Client: A tryptophan sits on a strand in the site I'm interested in, on the IrrE N-terminal-like domain-containing protein from Facklamia hominis.

The target is: MLDKIKVGGIDYQIVLKDLDTRGDDKNGQQLGWCVMGDNLIEINEKIHKTRQDQTLIHELTHAMFFEAGLEDEEDLVNRLGLILYQVLKDNDFSWLRR

My starting nanobody is: QVQLQESGGGLVQAGDSLRLSCAASGRDASRYLIGWFRQAPGKEREFVAGISSSGRSTHYADFVKGRFTISRDNVKNTVYLQMNSLKPEDTAVYYCAAIRSSRISSREEHYKYWGQGTQVTVSS

Structure prediction before any mutation:
């Protein structure tokens, strides 16, 4: 898992943490969240790694909307985050670094 | 930075309704998630309800579900807490608080900006 990610020139820290004890809904498992004011993404350490990776891209999508000055509507973030995850998983972007 | 000002508190009788307002001002005030908290005398501050910056997501503490409704008007940068069927145990100072996050939190230590509070007193 990445431990940081740059979004719009801002370094966000990525932390694995037990988020089951942070859930305020007895029956809800919190997968992750982004605290844009702290440049922080927390991902639940108790979930499967594939779900952690997917959740990270979901929270990254929130951060991207925020840093772009756009509203991060949850249904839009869900849709774009899933596609972004697939794009990143299915393609090699290392050529952009060269 | 956001500044928050609560209003709408007062003295009411059991069964009455009140609407609290949280006016937000400052840069990007509409981008903040707002939570309502309350503190009764001798008790710790507790979460009441929260609303996302868009107003599309809401979360309520178990003790107020069905009686309170949170909403927001981003043209006026104001969040409302409609409190119906008030009980004496709802007597408290009510605070609004703000954070920039992707999710509503019921934990007061996550909120960075706080209003001064408004007193709600419900008599029998």
């Amino acid at each position: 898992m990445l431990d940081k990610i740059k979004v719009g020139g801002i370094d966000y820290q990525i932390v694995l943490k037990d988020l089951d004890t942070r859930g305020d809904d007895k029956n809800g498992q919190q997968l992750g969240w982004c605290v844009m004011g702290d440049n922080l993404i927390e991902i639940n350490e108790k979930i499967h790694k594939t779900r952690q990776d997917q959740t990270l891209i979901h929270e990254l999508t929130h951060a991207m909307f925020f840093e772009a000055g756009l509203e991060d509507e949850e249904d839009l973030v869900n849709r774009l985050g899933l596609i972004l995850y697939q794009v990143l998983k299915d393609n090699d972007f290392s050529w952009l670094r060269r | 930075q956001v500044q928050l000002q609560e209003s709408g508190g007062g003295l009411v009788q059991a069964g009455d309704s009140l609407r609290l307002s949280c006016a937000a001002s400052g840069r990007d005030a509409s981008r903040y998630l707002i939570g309502w908290f309350r503190q009764a005398p001798g008790k710790e501050r507790e979460f009441v309800a929260g609303i996302s910056s868009s107003g599309r997501s809401t979360h309520y503490a178990d003790f107020v579900k069905g009686r309170f409704t949170i909403s927001r008007d981003n043209v006026k940068n104001t969040v409302y807490l409609q409190m119906n069927s008030l009980k004496p145990e709802d007597t408290a100072v009510y605070y609004c608080a703000a954070i920039r996050s992707s999710r509503i939190s019921s934990r007061e230590e996550h909120y960075k900006y706080w209003g001064q509070g408004t007193q709600v007193t419900v008599s029998s």

How do they meet?

Consultant: Every structure and effect here is computed rather than measured, from comparisons of predicted interfaces. Your tryptophan is W33, and the binder's CDR3 loop rests against it with S101, R103, S105 and H110. Binder R100 and S102 form backbone hydrogen bonds with the target, while binder R103 makes salt bridges to target E59 and E74. From CDR1, R31 reaches target F66, and from CDR2, R56 pairs with target E73. I'll compare each mutant with the parent, meaning the best design so far.

Client: Does S105P in CDR3 sacrifice binding strength?

Consultant: No, predicted strength improves, and this mutant becomes the parent. Both serine and proline lie against target W33. Proline's ring may suit that aromatic surface better, and it may also stiffen the loop in a useful shape.

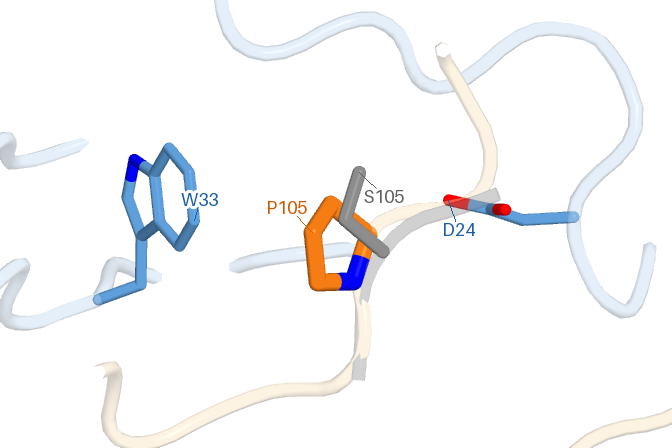
S105P is shown near target D24 and W33, with the old side chain gray, the new one orange and target residues blue. Here and below, any dashes link polar atoms that lie close in one sampled model; a bond that most other predictions lack is treated as absent in the text.

Client: How would you classify the combined effect of S102H, P105L and H110F on binding?

Consultant: Greatly decreased in the prediction, so the parent stays. In the parent, binder S102 nestles against target C34 and H62 and hydrogen-bonds to E59, while binder P105 and H110 touch target W33. The mutant has no reliable placement. Crowding at position 102 is plausible, but these three CDR3 swaps can't be judged separately.

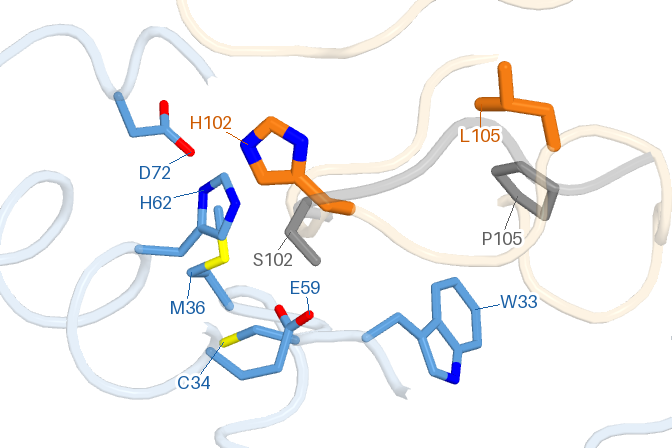
S102H and P105L are laid onto the parent's pose near target W33, C34, E59 and H62.

Client: Is complex formation favoured or disfavoured by H110D?

Consultant: Favoured, as modelled, and the swap is carried forward. Aspartate keeps histidine's contact with target W33 and adds a salt bridge to target R22, while binder R103 gains one to target D25. These attractions seem to outweigh two new pairings of like charges: binder D110 near target D24, and binder R107 near target R22.

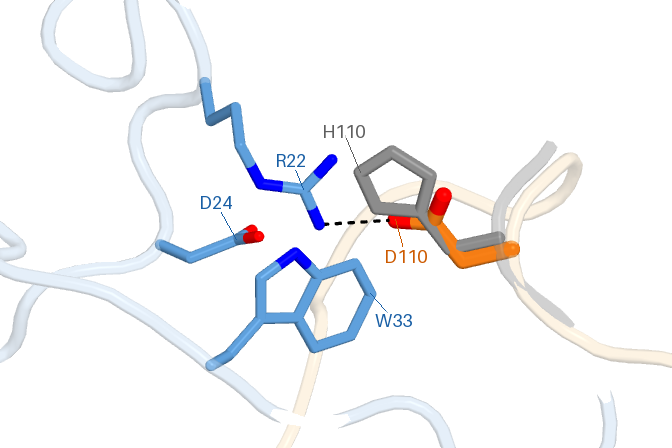
H110D is shown with target R22, D24 and W33.

Client: Tell me whether D110A raises, lowers or preserves binding.

Consultant: It lowers predicted binding sharply, so D110 stays. Alanine loses the bridge to target R22 and only grazes W33. Binder S106 loses a hydrogen bond to target D24, and binder R103 trades target D25 for E59 and E74. That suggests the aspartate helps position the surrounding loop.

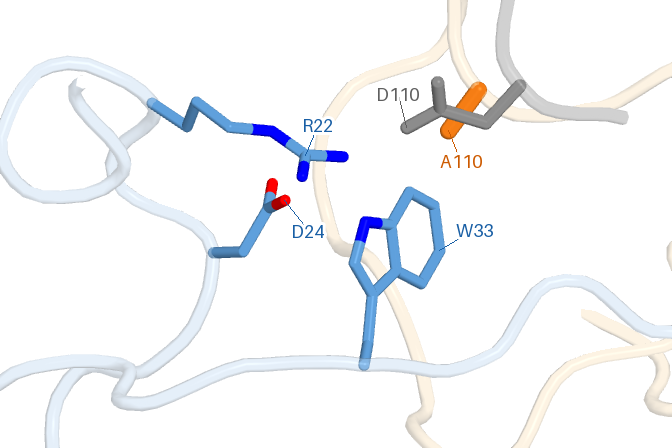
D110A is shown with target R22, D24 and W33.

Client: Would I99T, R100L and S101A together make this binder worse or better?

Consultant: Better, by prediction, and all three CDR3 swaps enter the parent. Leucine keeps arginine's backbone bonds to target M36 and G37 and its contact with F66, and now also fits against M36 and G37. Threonine gives up isoleucine's contact with target V35, while alanine touches target W33 as serine does. Nonpolar packing by leucine could explain the gain, but no swap is isolated here.

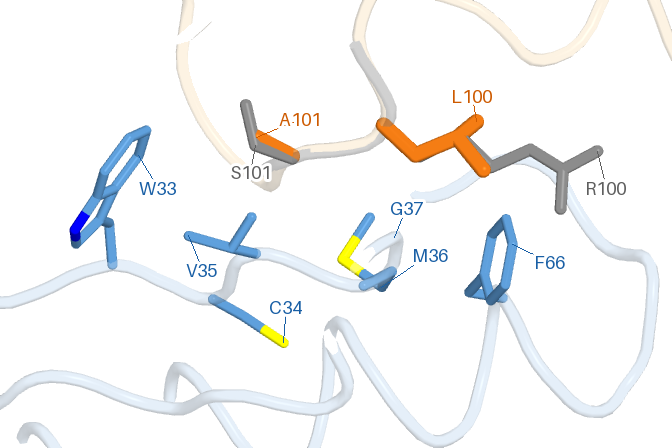
R100L and S101A are shown with target W33, V35, M36, G37 and F66.

Client: Imagine a mutant differing from the parent only by L100P. How would its affinity compare?

Consultant: Its expected affinity is far lower, so leucine stays. Proline retains the backbone bonds to target M36 and G37 and the packing against those two and F66, so the contacts don't explain the drop. Its restricted backbone might strain this part of the loop.

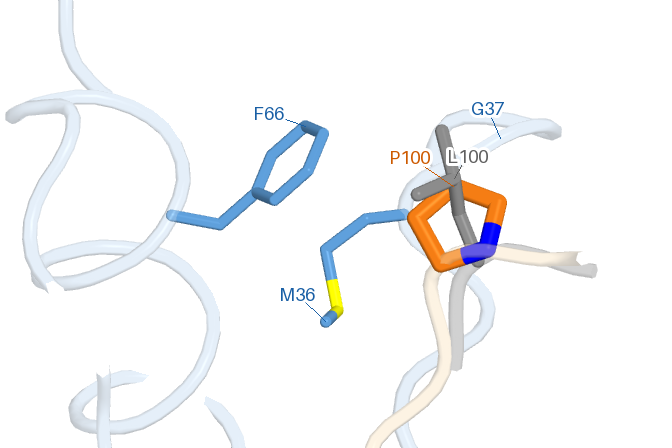
L100P is shown with target M36, G37 and F66.

Client: Does S106E cost any binding strength?

Consultant: No, predicted strength is about the same, and the parent stays. This CDR3 serine only brushes target G23 and D24. Glutamate adds a backbone hydrogen bond to target D24 and a salt bridge to K26, but also brings negative charge near D24. The effects may cancel.

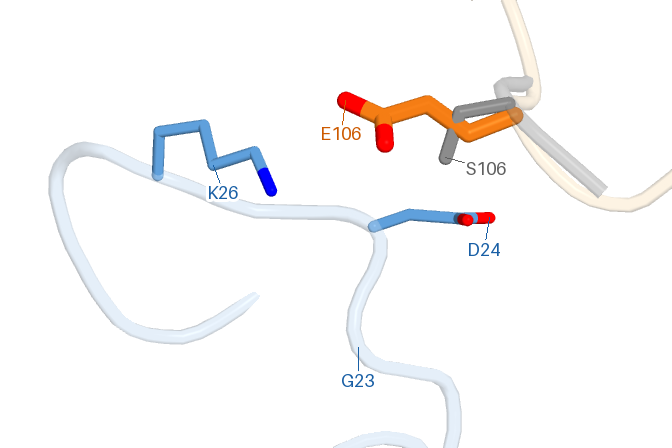
S106E is shown with target G23, D24 and K26.

Client: With P105V, is binding increased, decreased or unchanged?

Consultant: Decreased, as computed, so proline is kept. Valine still lies against target W33, and no lost contact accounts for the result. Being nonpolar appears insufficient here; proline's ring shape or rigidity probably matters.

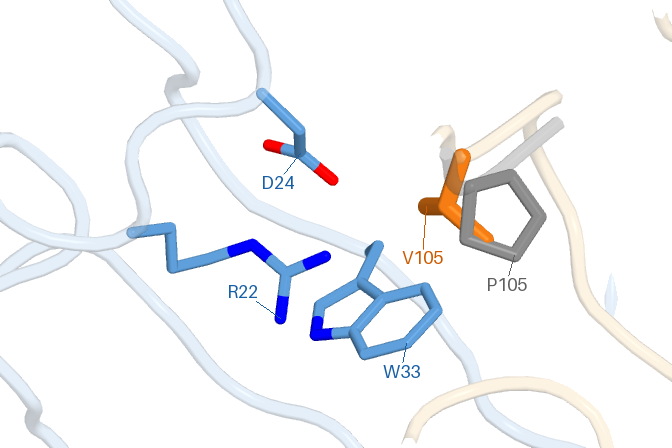
P105V is shown with target R22, D24 and W33.

Client: Does S106T favour or disfavour complex formation?

Consultant: Neither; predicted formation is essentially unaffected, and serine stays. Threonine turns a glancing contact into hydrogen bonds with target D24. Such bonds may earn little if they merely replace bonds to water.

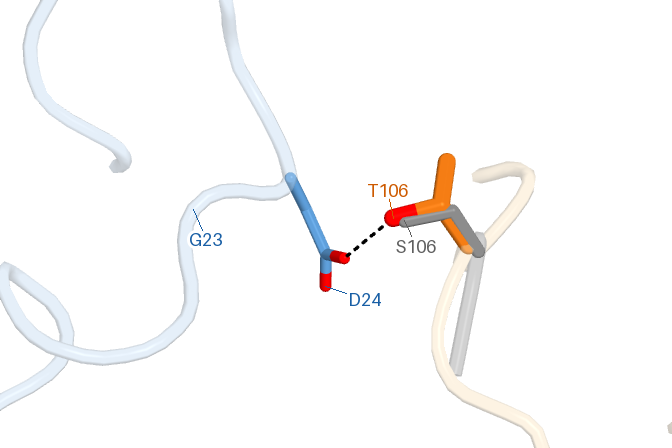
S106T is shown with target G23 and D24.

Client: Does S53R, in CDR2, raise, lower or preserve binding?

Consultant: It preserves modelled binding and isn't carried forward. Serine scarcely reaches target D72, whereas arginine forms a salt bridge with it, leans on F66 and hydrogen-bonds to the L70 backbone. Binder S54 gains a hydrogen bond to target E73, but binder R31 loses contact with target G69. That loss, or the cost of immobilising a long side chain, may offset the gains.

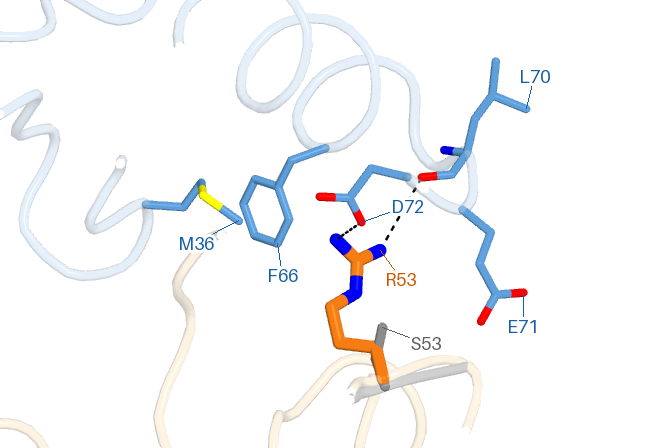
S53R is shown with target F66, L70 and D72.

Client: Hypothetically, would S106D make binding worse or better?

Consultant: Neither, according to the prediction, so the parent is unchanged. Aspartate sits more closely against target D24 than serine does, despite their like charges, and binder R107 gains a hydrogen bond to the backbone of target T21. Position 106 seems tolerant of these polar side chains.

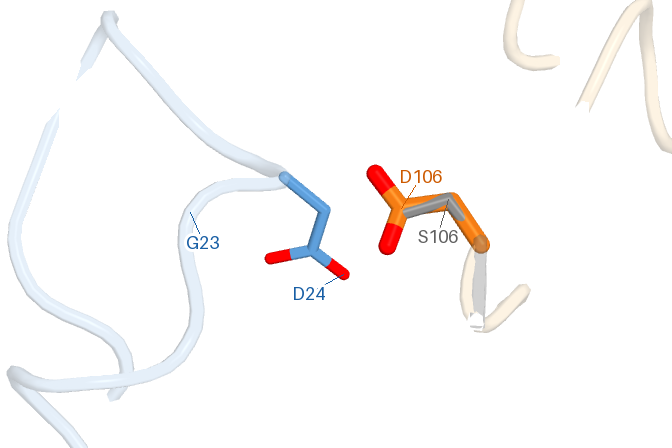
S106D is shown with target G23 and D24.

Client: Suppose the only swap is L100S. How does affinity compare?

Consultant: Predicted affinity is lower than the parent's, so L100 remains. Serine still hydrogen-bonds to the backbones of target M36 and G37 and touches F66, but lacks leucine's packing against M36 and G37. A new hydrogen bond from binder K112 to target G37 apparently can't replace that nonpolar contact.

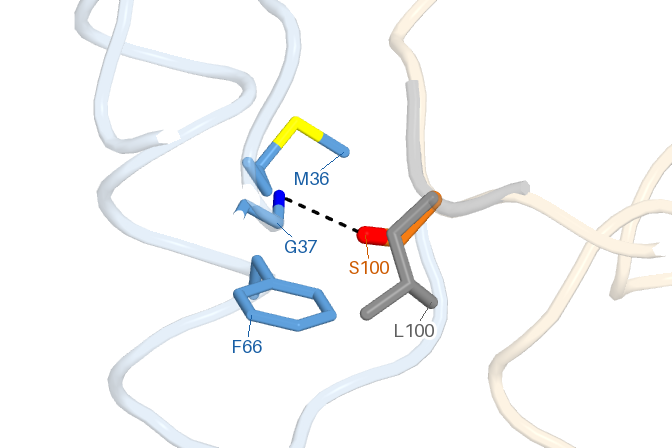
L100S is shown with target M36, G37 and F66.

Client: Is binding strength sacrificed by S102R?

Consultant: Yes, predicted strength falls steeply, and the swap is dropped. Serine hydrogen-bonds to the backbone of target C34 and to E59, close against H62. Arginine might seem a natural partner for that glutamate, but the mutant has no dependable pose from which to read contacts. I infer that it is too large.

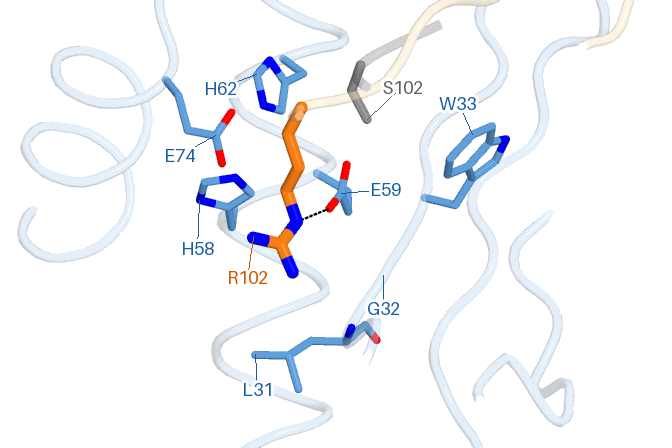
S102R is shown with target W33, H58, E59, H62 and E74.

Client: How would you classify the effect of S102L?

Consultant: Computed binding is greatly decreased, so serine stays. Again the complex can't be placed with confidence. Leucine is bulkier than serine and lacks its hydroxyl. With charged and nonpolar replacements both faring badly, this spot probably needs something small that can hydrogen-bond.

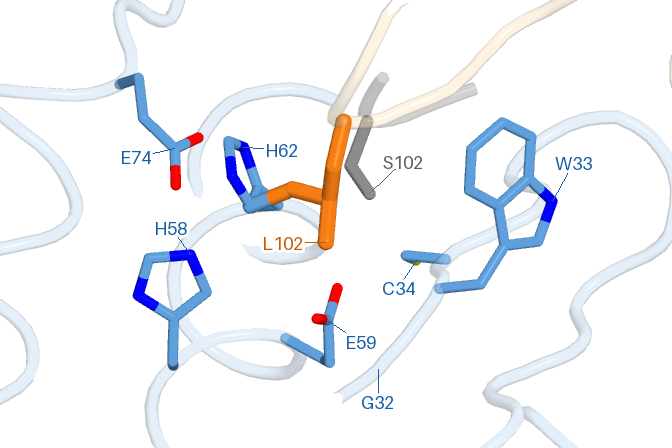
S102L is shown with target C34, H58, E59 and H62.

Client: Is the complex favoured or disfavoured by L100F, R103Y and P105R together?

Consultant: Strongly disfavoured in the prediction, and none is kept. The swaps replace the leucine against target M36, G37 and F66, the arginine paired with target D25, and the proline on target W33. The new contacts are too uncertain to describe, and the blame can't be assigned to any one swap.

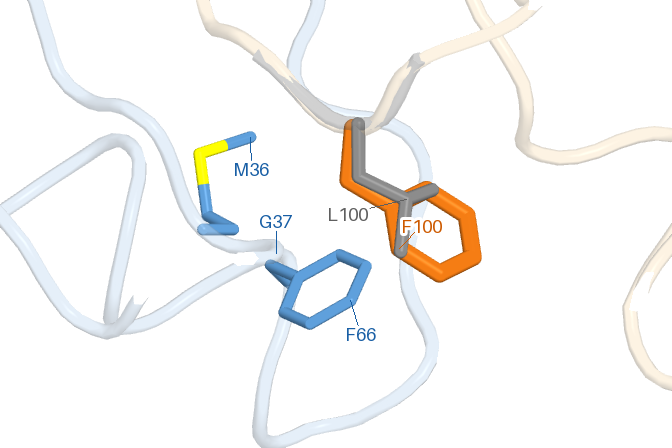
L100F is shown with target M36, G37 and F66.

Client: Would R103N raise, lower or preserve binding?

Consultant: It lowers predicted binding, so arginine stays. Asparagine still touches target W33 but loses the salt bridge to D25 and the contact with Q30. Arginine's charge and reach both seem useful beside this acidic target loop.

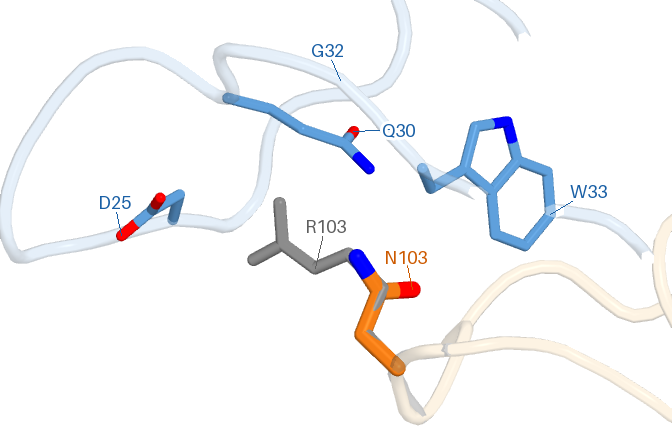
R103N is shown with target D25, Q30, G32 and W33.

Client: Would L100D make the nanobody a worse or better binder?

Consultant: Much worse, as modelled, and the parent stands. Aspartate keeps hydrogen bonds to the backbones of target M36 and G37 but loses all of leucine's packing, including the F66 contact that serine retains. A charge beside this nonpolar patch probably adds a penalty for shedding water.

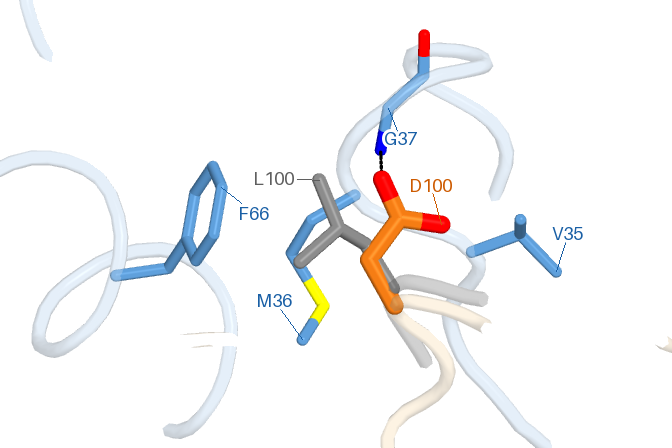
L100D is shown with target V35, M36, G37 and F66.

Client: Which design comes out best overall?

Consultant: The one carrying I99T, R100L, S101A, S105P and H110D. It is predicted to bind far better than the starting nanobody, with a confidently modelled interface.

Its sequence is: QVQLQESGGGLVQAGDSLRLSCAASGRDASRYLIGWFRQAPGKEREFVAGISSSGRSTHYADFVKGRFTISRDNVKNTVYLQMNSLKPEDTAVYYCAATLASRIPSREEDYKYWGQGTQVTVSS

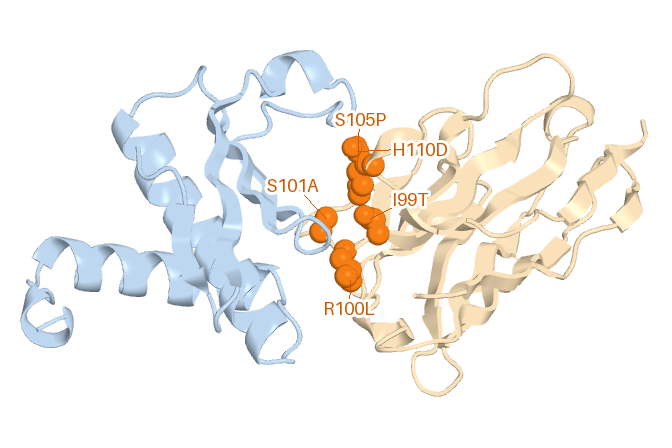
The whole final complex is shown with the target pale blue, the binder pale orange and the side chains that differ from the start as orange spheres.

Client: So what does this target want from a binder?

Consultant: The predictions favour a CDR3 that hydrogen-bonds along the target backbone at C34, M36 and G37, and gathers binder A101, R103, P105 and D110 around target W33. In the binder, they prefer nonpolar leucine at 100, small, hydrogen-bonding serine at 102 and rigid proline at 105. They also favour matched charges, with binder R103 facing target D25 and binder D110 facing target R22. Binder R31 and R56 keep their contacts with target F66 and E73, though no swap tests their worth.

The predictions argue against bulk at binder position 102, against proline, serine or aspartate at 100, against valine at 105, and against removing the charge at 103 or 110. Extra contacts at 53 and 106 bring no computed gain, so look first to the fit around target W33 and the neighbouring M36 and F66 patch.